The starting design is an antibody Fv directed at a glutaredoxin-like protein from Saccharomycetaceae. All structures and binding effects here come from computation, not measurement.

Target: MSRIKELFRSMHTSRILLHDTKVKLTFFSKPSCGLCEQAKEVIDDVFEKEEFHNKGIQLDVININDRRNAKWWKEYCFDIPVLHIEKIGDPRSCTKILHFLEEEDVSEKIRKMQSS

Starting design: VH: QVQLQQSGPGLVKPSQTLSLTCTVAGGSISNIDLFWSWIRQPAGKGLEWIGRIAYLGPTRYNPSLKSRVTISVDTSKNQFSLRLSSVTAEDTAVYYCAREENLEYYNLPAMSVWGKGTTVTVSS VL: AIRMTQSPSSLSASVGDRVTITCQASQDISIALNWYQQKPGKAPKLLIYVASKLHTGVPSRFSGSGFGTDFTFTISSLQPEDIATYYCQQSLKSPLTFGQGTKLEIK

Co-folded model of the target and the binder:
């Protein structure tokens, strides 16, 4: 009985944390892309910073070569890798980084989204 | 081996539309990892990138020409084409088609295959 | 647009000489730099991509190096068939742009 209640509380807590997500990163990538792998390492390093732990920052990774992502392939096939950084609920806040990601530049853009 | 075969008229009158076609031989134009481009070179001068197309339709054009340029693809004919409207004597050049390719692990394309060129003269 | 500046505009060298051509980008392009050879009356031919990698079939006397804004192309021992104009080209940002070219002649 108590283990089942703890599982439900854990699920409820996860749902609450998703509701409180404030900043979304969307990383547009493809297979066999060295710049994409380098960019992903930068993103991973950014997410290892303590300042971003438990701060409502979401990351989605999009493979533009997947047929389900044809609209993104048409938009970004020339620009890969691409990173979107945006405030949830405010599409006009979106900032884009193309090709080369730098750890401090990504971090500063996240901080800017968190403070506005 | 992939070869690019160019066709189109070599003489165009001022104010008309220049139209060139490039046929892909020995390979398929329908490839998600390749881009198809046009480049021009006035006599005795450097190279100017005109633009590119991916086979599903996305294009990117040089801003200096964007208002006058259309690049299109016909996958059923394995061809891509250039249209340049309202031409003047300044559009006289050799026009090349090329395949842009990521030749290594990186996503930074290079023009790995070139057509032989079409000399286009804009003259009355 | 990213400007690409080559030096020198032309040069003459003897067979067997080491030849060096430089290319400078107006902004940081990392390794996004290609080199092409264009012989008189012919289409350009890709020699080097991503600053330093030889394209298939290109003789090992050709080499490239550089990062950021400053790039170098070298022919270690000039051959008679190397008479051409050489172009650098950046592939990082649209529009793709070429250097003005370097015309290489044999003395």
């Amino acid at each position: 009985m108590s283990r089942i209640k703890e599982l439900f509380r854990s699920m409820h807590t996860s749902r609450i944390l998703l509701h409180d997500t404030k900043v979304k990163l969307t990383f547009f990538s493809k297979p066999s892309c060295g710049l994409c792998e380098q960019a992903k390492e930068v993103i991973d390093d950014v997410f290892e910073k303590e300042e971003f732990h438990n701060k409502g920052i979401q990351l989605d990774v999009i493979n533009i070569n997947d047929r389900r992502n044809a609209k993104w392939w048409k938009e970004y096939c020339f620009d890969i890798p691409v990173l979107h950084i945006e405030k949830i609920g405010d599409p006009r806040s979106c900032t884009k980084i193309l090709h080369f990601l730098e750890e401090e530049d990504v971090s500063e853009k996240i901080r800017k989204m968190q403070s506005s | 081996q992939v070869q690019l075969q160019q066709s189109g008229p070599g003489l165009v009158k001022p104010s008309q539309t220049l139209s060139l076609t490039c046929t892909v031989a020995g390979g398929s134009i329908s490839n998600i990892d390749l881009f198809w481009s046009w480049i021009r070179q006035p006599a005795g001068k450097g190279l100017e990138w005109i633009g590119r197309i991916a086979y599903l339709g996305p294009t990117r054009y040089n801003p200096s020409l964007k208002s006058r340029v259309t690049i299109s693809v016909d996958t059923s004919k394995n061809q891509f084409s250039l249209r340049l409207s309202s031409v003047t004597a300044e559009d006289t050049a050799v026009y090349y088609c090329a395949r842009e390719e990521n030749l290594e692990y990186y996503n930074l394309p290079a023009m790995s295959v070139w057509g032989k060129g079409t000399t286009v003269t804009v003259s009355s | 647009a990213i400007r690409m500046t080559q030096s020198p505009s032309s040069l003459s060298a003897s067979v067997g000489d080491r030849v060096t051509i430089t290319c400078q980008a107006s902004q940081d392009i990392s390794i996004a730099l290609n080199w092409y050879q264009q012989k008189p009356g012919k289409a350009p031919k890709l020699l080097i991509y991503v600053a330093s990698k030889l394209h298939t079939g290109v003789p090992s006397r050709f080499s490239g190096s550089g990062f950021g804004t400053d790039f170098t192309f070298t022919i270690s021992s000039l051959q008679p068939e190397d008479i051409a104009t050489y172009y650098c080209q950046q592939s990082l940002k649209s529009p793709l742009t070429f250097g003005q070219g370097t015309k290489l002649e044999i003395k």

Binder residues are marked HC (heavy chain) or LC (light chain), and numbering is sequential along each chain. CDR-H1 and CDR-H2 cover target W73, C77 and F78, with salt bridges from HC D33 to target K30 and from HC R60 to target D79. CDR-H3 lies along target C33, G34 and L35, while the light chain meets target H99 and F100.

With HC I32→K + HC P58→L + HC R60→K, the binder is predicted to bind much less strongly. In the starting design, HC I32 rests on target N65 and W73, HC P58 nestles among W73, K74, C77 and F78, and HC R60 pairs with D79. The variant cannot be placed reliably, so the responsible substitution is unknown.

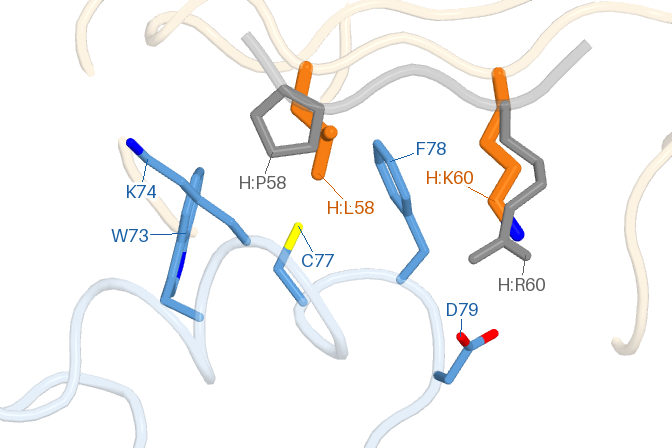
HC P58→L and HC R60→K near target W73, K74, C77, F78 and D79, with old side chains in gray, new ones in orange and target residues in blue. These views use one predicted model apiece and draw its polar contacts as dashes; the text counts only contacts that most of the models share.

Per the model, LC K93→R probably leaves recognition intact. Neither side chain at this CDR-L3 position holds a steady target contact, and the charge is conserved. HC Y106 slips off target L35 at no evident cost. The starting design remains the incumbent.

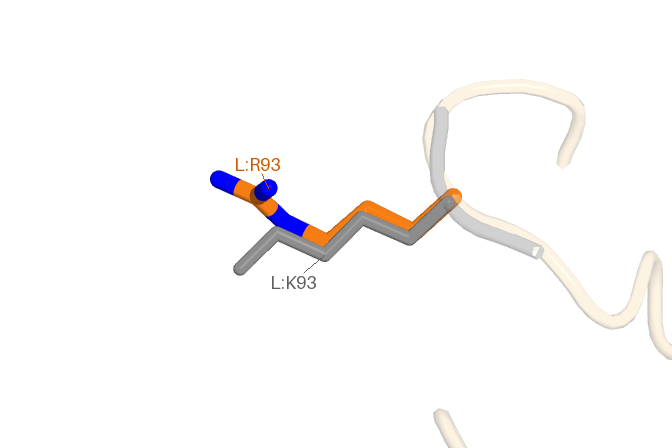
LC K93→R, with no target residue close enough to draw.

Assuming the binder acquires HC L56→D + HC N107→W + HC L108→H, the complex is expected to be far less stable. The leucines lie against target W73 and L35, and HC N107 hydrogen-bonds to target K30 and the I80 backbone. No dependable pose emerges. Putting polar groups on greasy surfaces and a bulky ring in place of a small amide could each be costly.

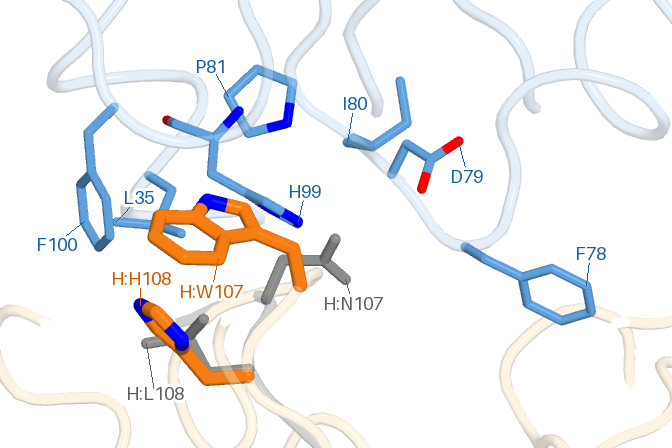
HC N107→W and HC L108→H laid onto the earlier pose, near target L35, F78, D79, I80, H99 and F100.

What HC I32→V + HC R52→Y + HC T59→Y does is reduce predicted binding. The shorter HC V32 keeps target W73 but loses N65. HC Y52 meets target F78 as the arginine did, and position 59 only grazes it either way. HC L108 picks up target F100, but the set is dropped, and the contacts single out no cause.

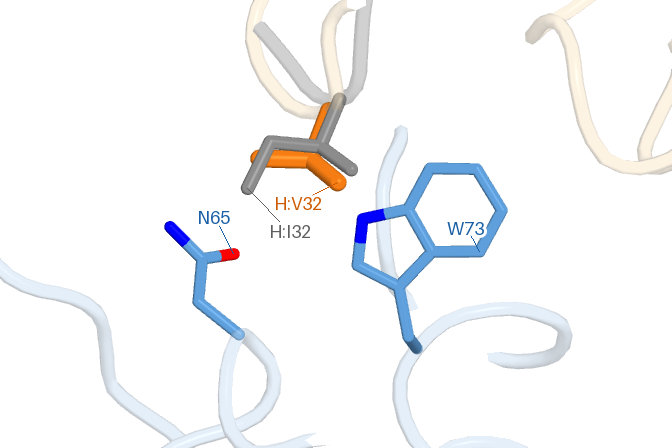
HC I32→V beside target N65 and W73.

Next is HC A54→E + HC R60→L + HC Y105→G. It badly hurts modelled binding, and the pose is unresolved. HC A54 sits against target W73 and F78, where a carboxylate would plausibly be hard to accommodate. The side chains reaching target D79 and G34 also change, so the blame cannot be divided.

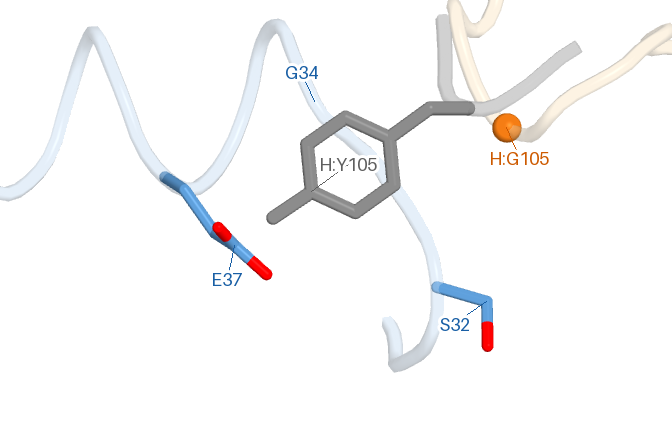
HC Y105→G laid onto the earlier pose, near target S32, G34 and E37.

HC I32→V + HC D33→N + HC F35→H + HC L56→F versus the incumbent: predicted to be much weaker. Again the model settles on no pose. The set removes the charge paired with target K30, puts a more polar ring where HC F35 met target C77 and F78, and reshapes the contact with W73. Any of these might contribute.

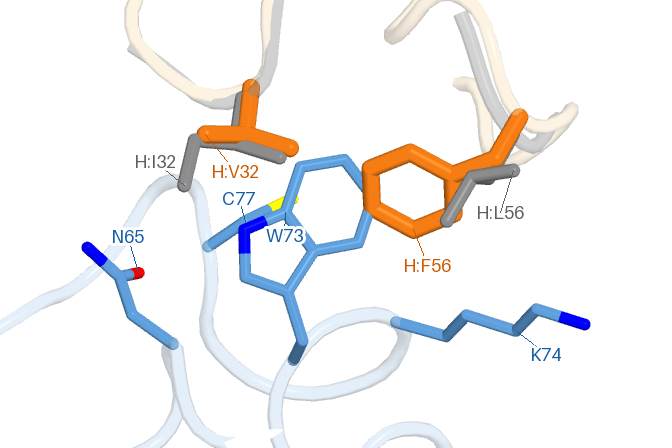
HC L56→F and HC I32→V laid onto the earlier pose, near target N65, W73, K74 and C77.

With LC I31→N, the binder is expected to bind about as strongly. The CDR-L1 isoleucine has no steady partner, and the asparagine merely brushes target F100, which suggests a peripheral position. HC Y106 again loses target L35. The incumbent is unchanged.

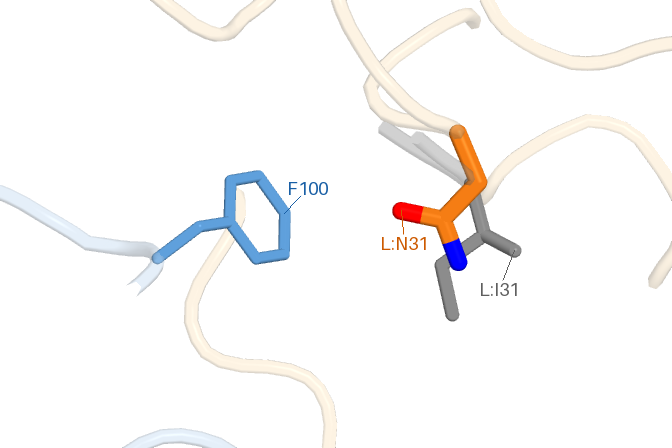
LC I31→N beside target F100.

Per the model, LC S30→Y + LC I31→N + LC K93→R probably enhances recognition. LC Y30 keeps the serine's contact with target F100 and is long enough to hydrogen-bond to E102. LC N31 and LC R93 make only glancing contacts, with target F100 and with L98 and H99 respectively. HC L108 gains target F100, while HC Y105 stops leaning on G34. The neutral results for LC N31 and LC R93 alone point toward the tyrosine, although a joint effect is possible. All three enter the new incumbent.

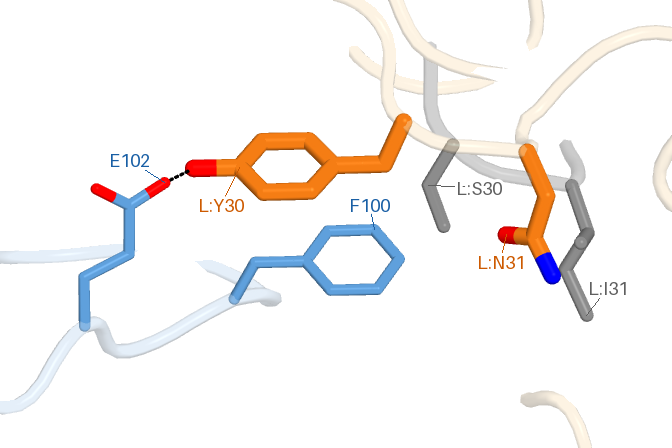
LC S30→Y and LC I31→N beside target F100 and E102.

Assuming the binder acquires HC P109→Y, the computed complex is more stable. The CDR-H3 proline has no steady contact, whereas the tyrosine hydrogen-bonds to target K30, and HC Y106 gains a backbone hydrogen bond with target L35. These gains apparently outweigh losing the HC D33 salt bridge to K30 and the HC F35 contact with target C77. The substitution is carried forward.

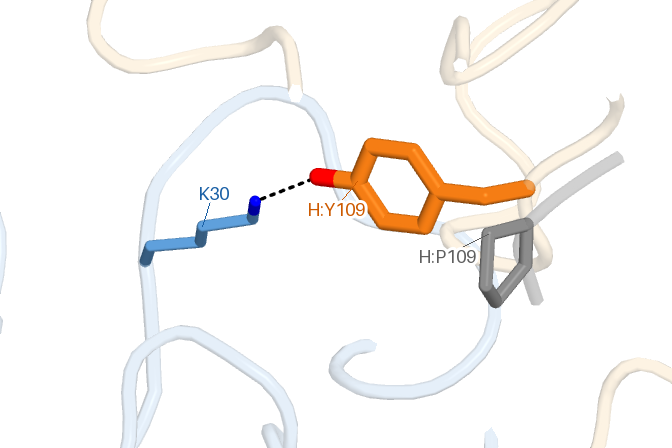
HC P109→Y beside target K30.

What HC I32→K + HC Y109→P + LC Y30→R + LC N31→Y does is lower predicted binding. HC K32 hydrogen-bonds to the target N65 backbone, LC R30 forms a salt bridge with E102, and LC Y31 settles against F100. The HC D33 salt bridge returns, but the hydrogen bonds from HC Y109 and HC Y106 disappear. Undoing the previous gain plausibly costs more than the new contacts repay, and the incumbent stands.

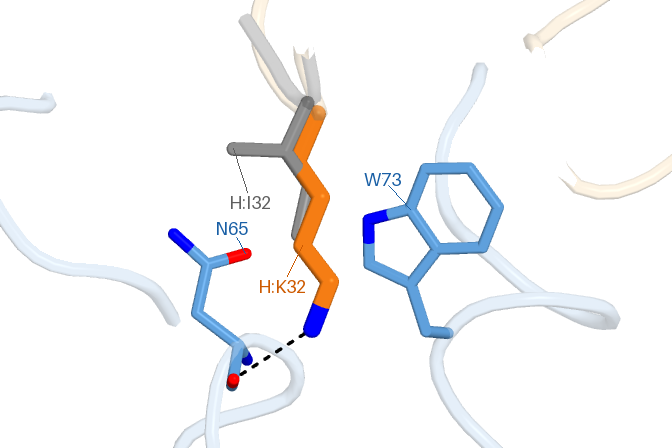
HC I32→K beside target N65 and W73.

Next is HC I32→L + HC D33→E + HC R60→K + HC Y105→N. It leaves modelled binding about the same and is not kept. The longer HC E33 forms a salt bridge with target K30 and a hydrogen bond with N65, while HC L32 loses N65 and HC K60 loses D79. HC N105 preserves the backbone hydrogen bond to target G34, which needs no aromatic ring. Gains and losses may cancel.

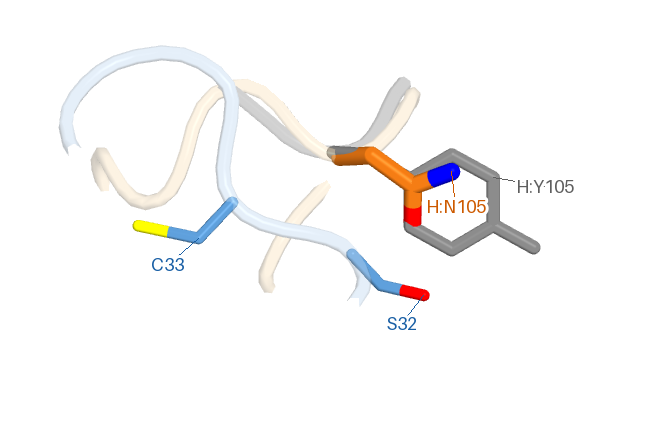
HC Y105→N beside target S32 and C33.

HC R60→A + HC N102→D + HC E104→D + HC Y105→G versus the incumbent: predicted to be stronger. HC A60 gives up target D79 but still touches F78, and neither new aspartate has a steady partner. HC G105 loses target S32 and keeps the backbone bond to G34. Its neighbour HC Y106 now lies against target G34 and L35 and hydrogen-bonds to Q38. A more flexible loop may let that tyrosine settle onto the helix, but no substitution is isolated. The whole set joins the incumbent.

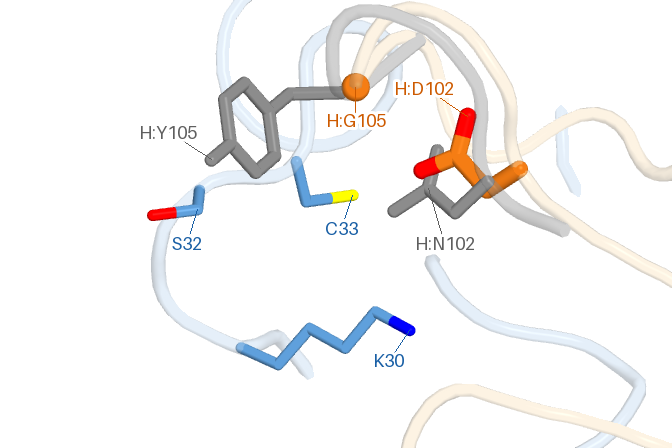
HC Y105→G and HC N102→D near target K30, S32 and C33.

With HC R52→L + HC L56→G + LC Y30→F + LC L92→G, the binder is predicted to bind much less strongly. The glycines remove leucine contacts with target W73 and with H99 and F100, and LC F30 lacks the hydroxyl that bonded to E102. The pose shifts. HC L52 gains target W73, but HC I32 leaves it, HC A54 leaves F78 and HC P58 leaves K74. Stripping nonpolar support from both chains may unseat the Fv, and the set is dropped.

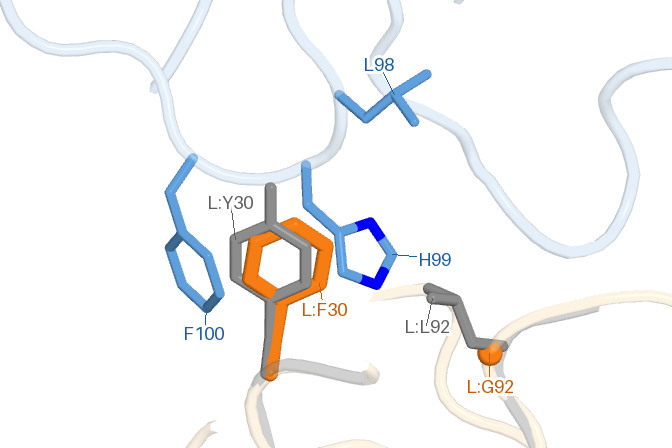
LC Y30→F and LC L92→G near target L98, H99 and F100, with the old binder laid onto the new pose.

Per the model, HC A54→R + HC Y106→K + HC Y109→W + LC N31→Y probably impairs recognition severely. The variant has no trustworthy placement. It replaces the tyrosines that bond to target Q38 and K30 and puts a long, charged side chain against W73 and F78. Both tested charges at HC 54 accompany large predicted losses, though always alongside other changes.

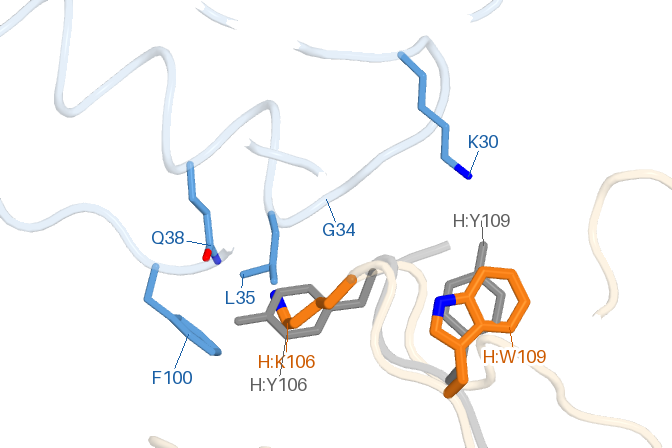
HC Y106→K and HC Y109→W near target K30, G34, L35, Q38 and F100.

Assuming the binder acquires HC I32→T + HC Y106→M + HC L108→I + LC Y30→T, the modelled complex is far less stable. HC T32 and HC I108 retain target W73 and L35. HC M106 keeps its backbone bond but loses the tyrosine's packing with target L35 and its bond to Q38, while LC T30 falls short of E102. LC L92 also loses target F100, and LC R93 its bond to H99. The changed contacts suggest that the two tyrosines matter, and the incumbent retains both.

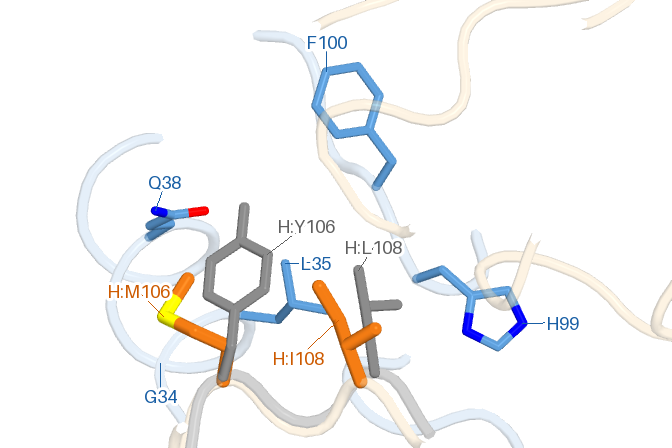
HC Y106→M and HC L108→I near target G34, L35, Q38, H99 and F100.

What HC I32→N + HC G105→P + LC Y30→W does is reduce predicted binding. HC N32 still touches target W73, HC P105 still bonds to the G34 backbone, and LC W30 keeps F100 and the hydrogen bond to E102, losing only some packing on the latter. The contacts do not readily explain the decline, and the set is not kept.

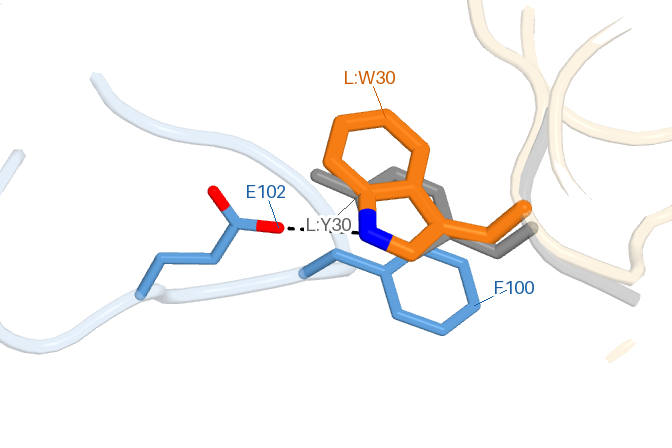
LC Y30→W beside target F100 and E102.

The best design carries HC R60→A + HC N102→D + HC E104→D + HC Y105→G + HC P109→Y + LC S30→Y + LC I31→N + LC K93→R. Its interface is confidently modelled, and it is predicted to bind far better than the starting design.

Final design: VH: QVQLQQSGPGLVKPSQTLSLTCTVAGGSISNIDLFWSWIRQPAGKGLEWIGRIAYLGPTAYNPSLKSRVTISVDTSKNQFSLRLSSVTAEDTAVYYCAREEDLDGYNLYAMSVWGKGTTVTVSS VL: AIRMTQSPSSLSASVGDRVTITCQASQDIYNALNWYQQKPGKAPKLLIYVASKLHTGVPSRFSGSGFGTDFTFTISSLQPEDIATYYCQQSLRSPLTFGQGTKLEIK

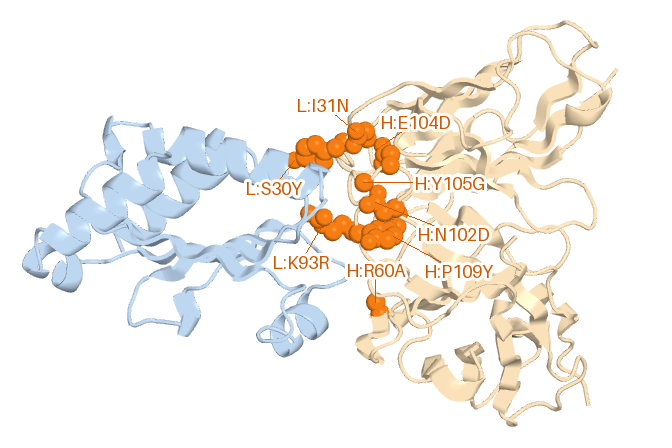
The whole final complex, with the target in pale blue, the binder in pale orange and the side chains that differ from the start as orange spheres.

For this target, the predictions favor largely nonpolar cover over W73, C77 and F78, supplied by HC I32, F35, A54, L56 and P58, with position 54 kept small. The salt bridge to target D79 appears dispensable. In CDR-H3, they favor HC Y106 along target G34, L35 and Q38, HC L108 on L35, and HC N107 and Y109 hydrogen-bonding to K30. HC 105 contributes through its backbone, so glycine suffices. On the light chain, LC Y30 offers a ring to target F100 and a hydroxyl to E102, LC L92 covers H99 and F100, and LC R93 bonds to H99 and the L98 backbone.

The predictions argue against charges facing target W73 and F78, trimming the contacting leucines to glycine, and replacing the tyrosines at HC 106, HC 109 and LC 30. Only HC Y109 is supported by a single-substitution gain, so the other preferences are inferences from combined changes.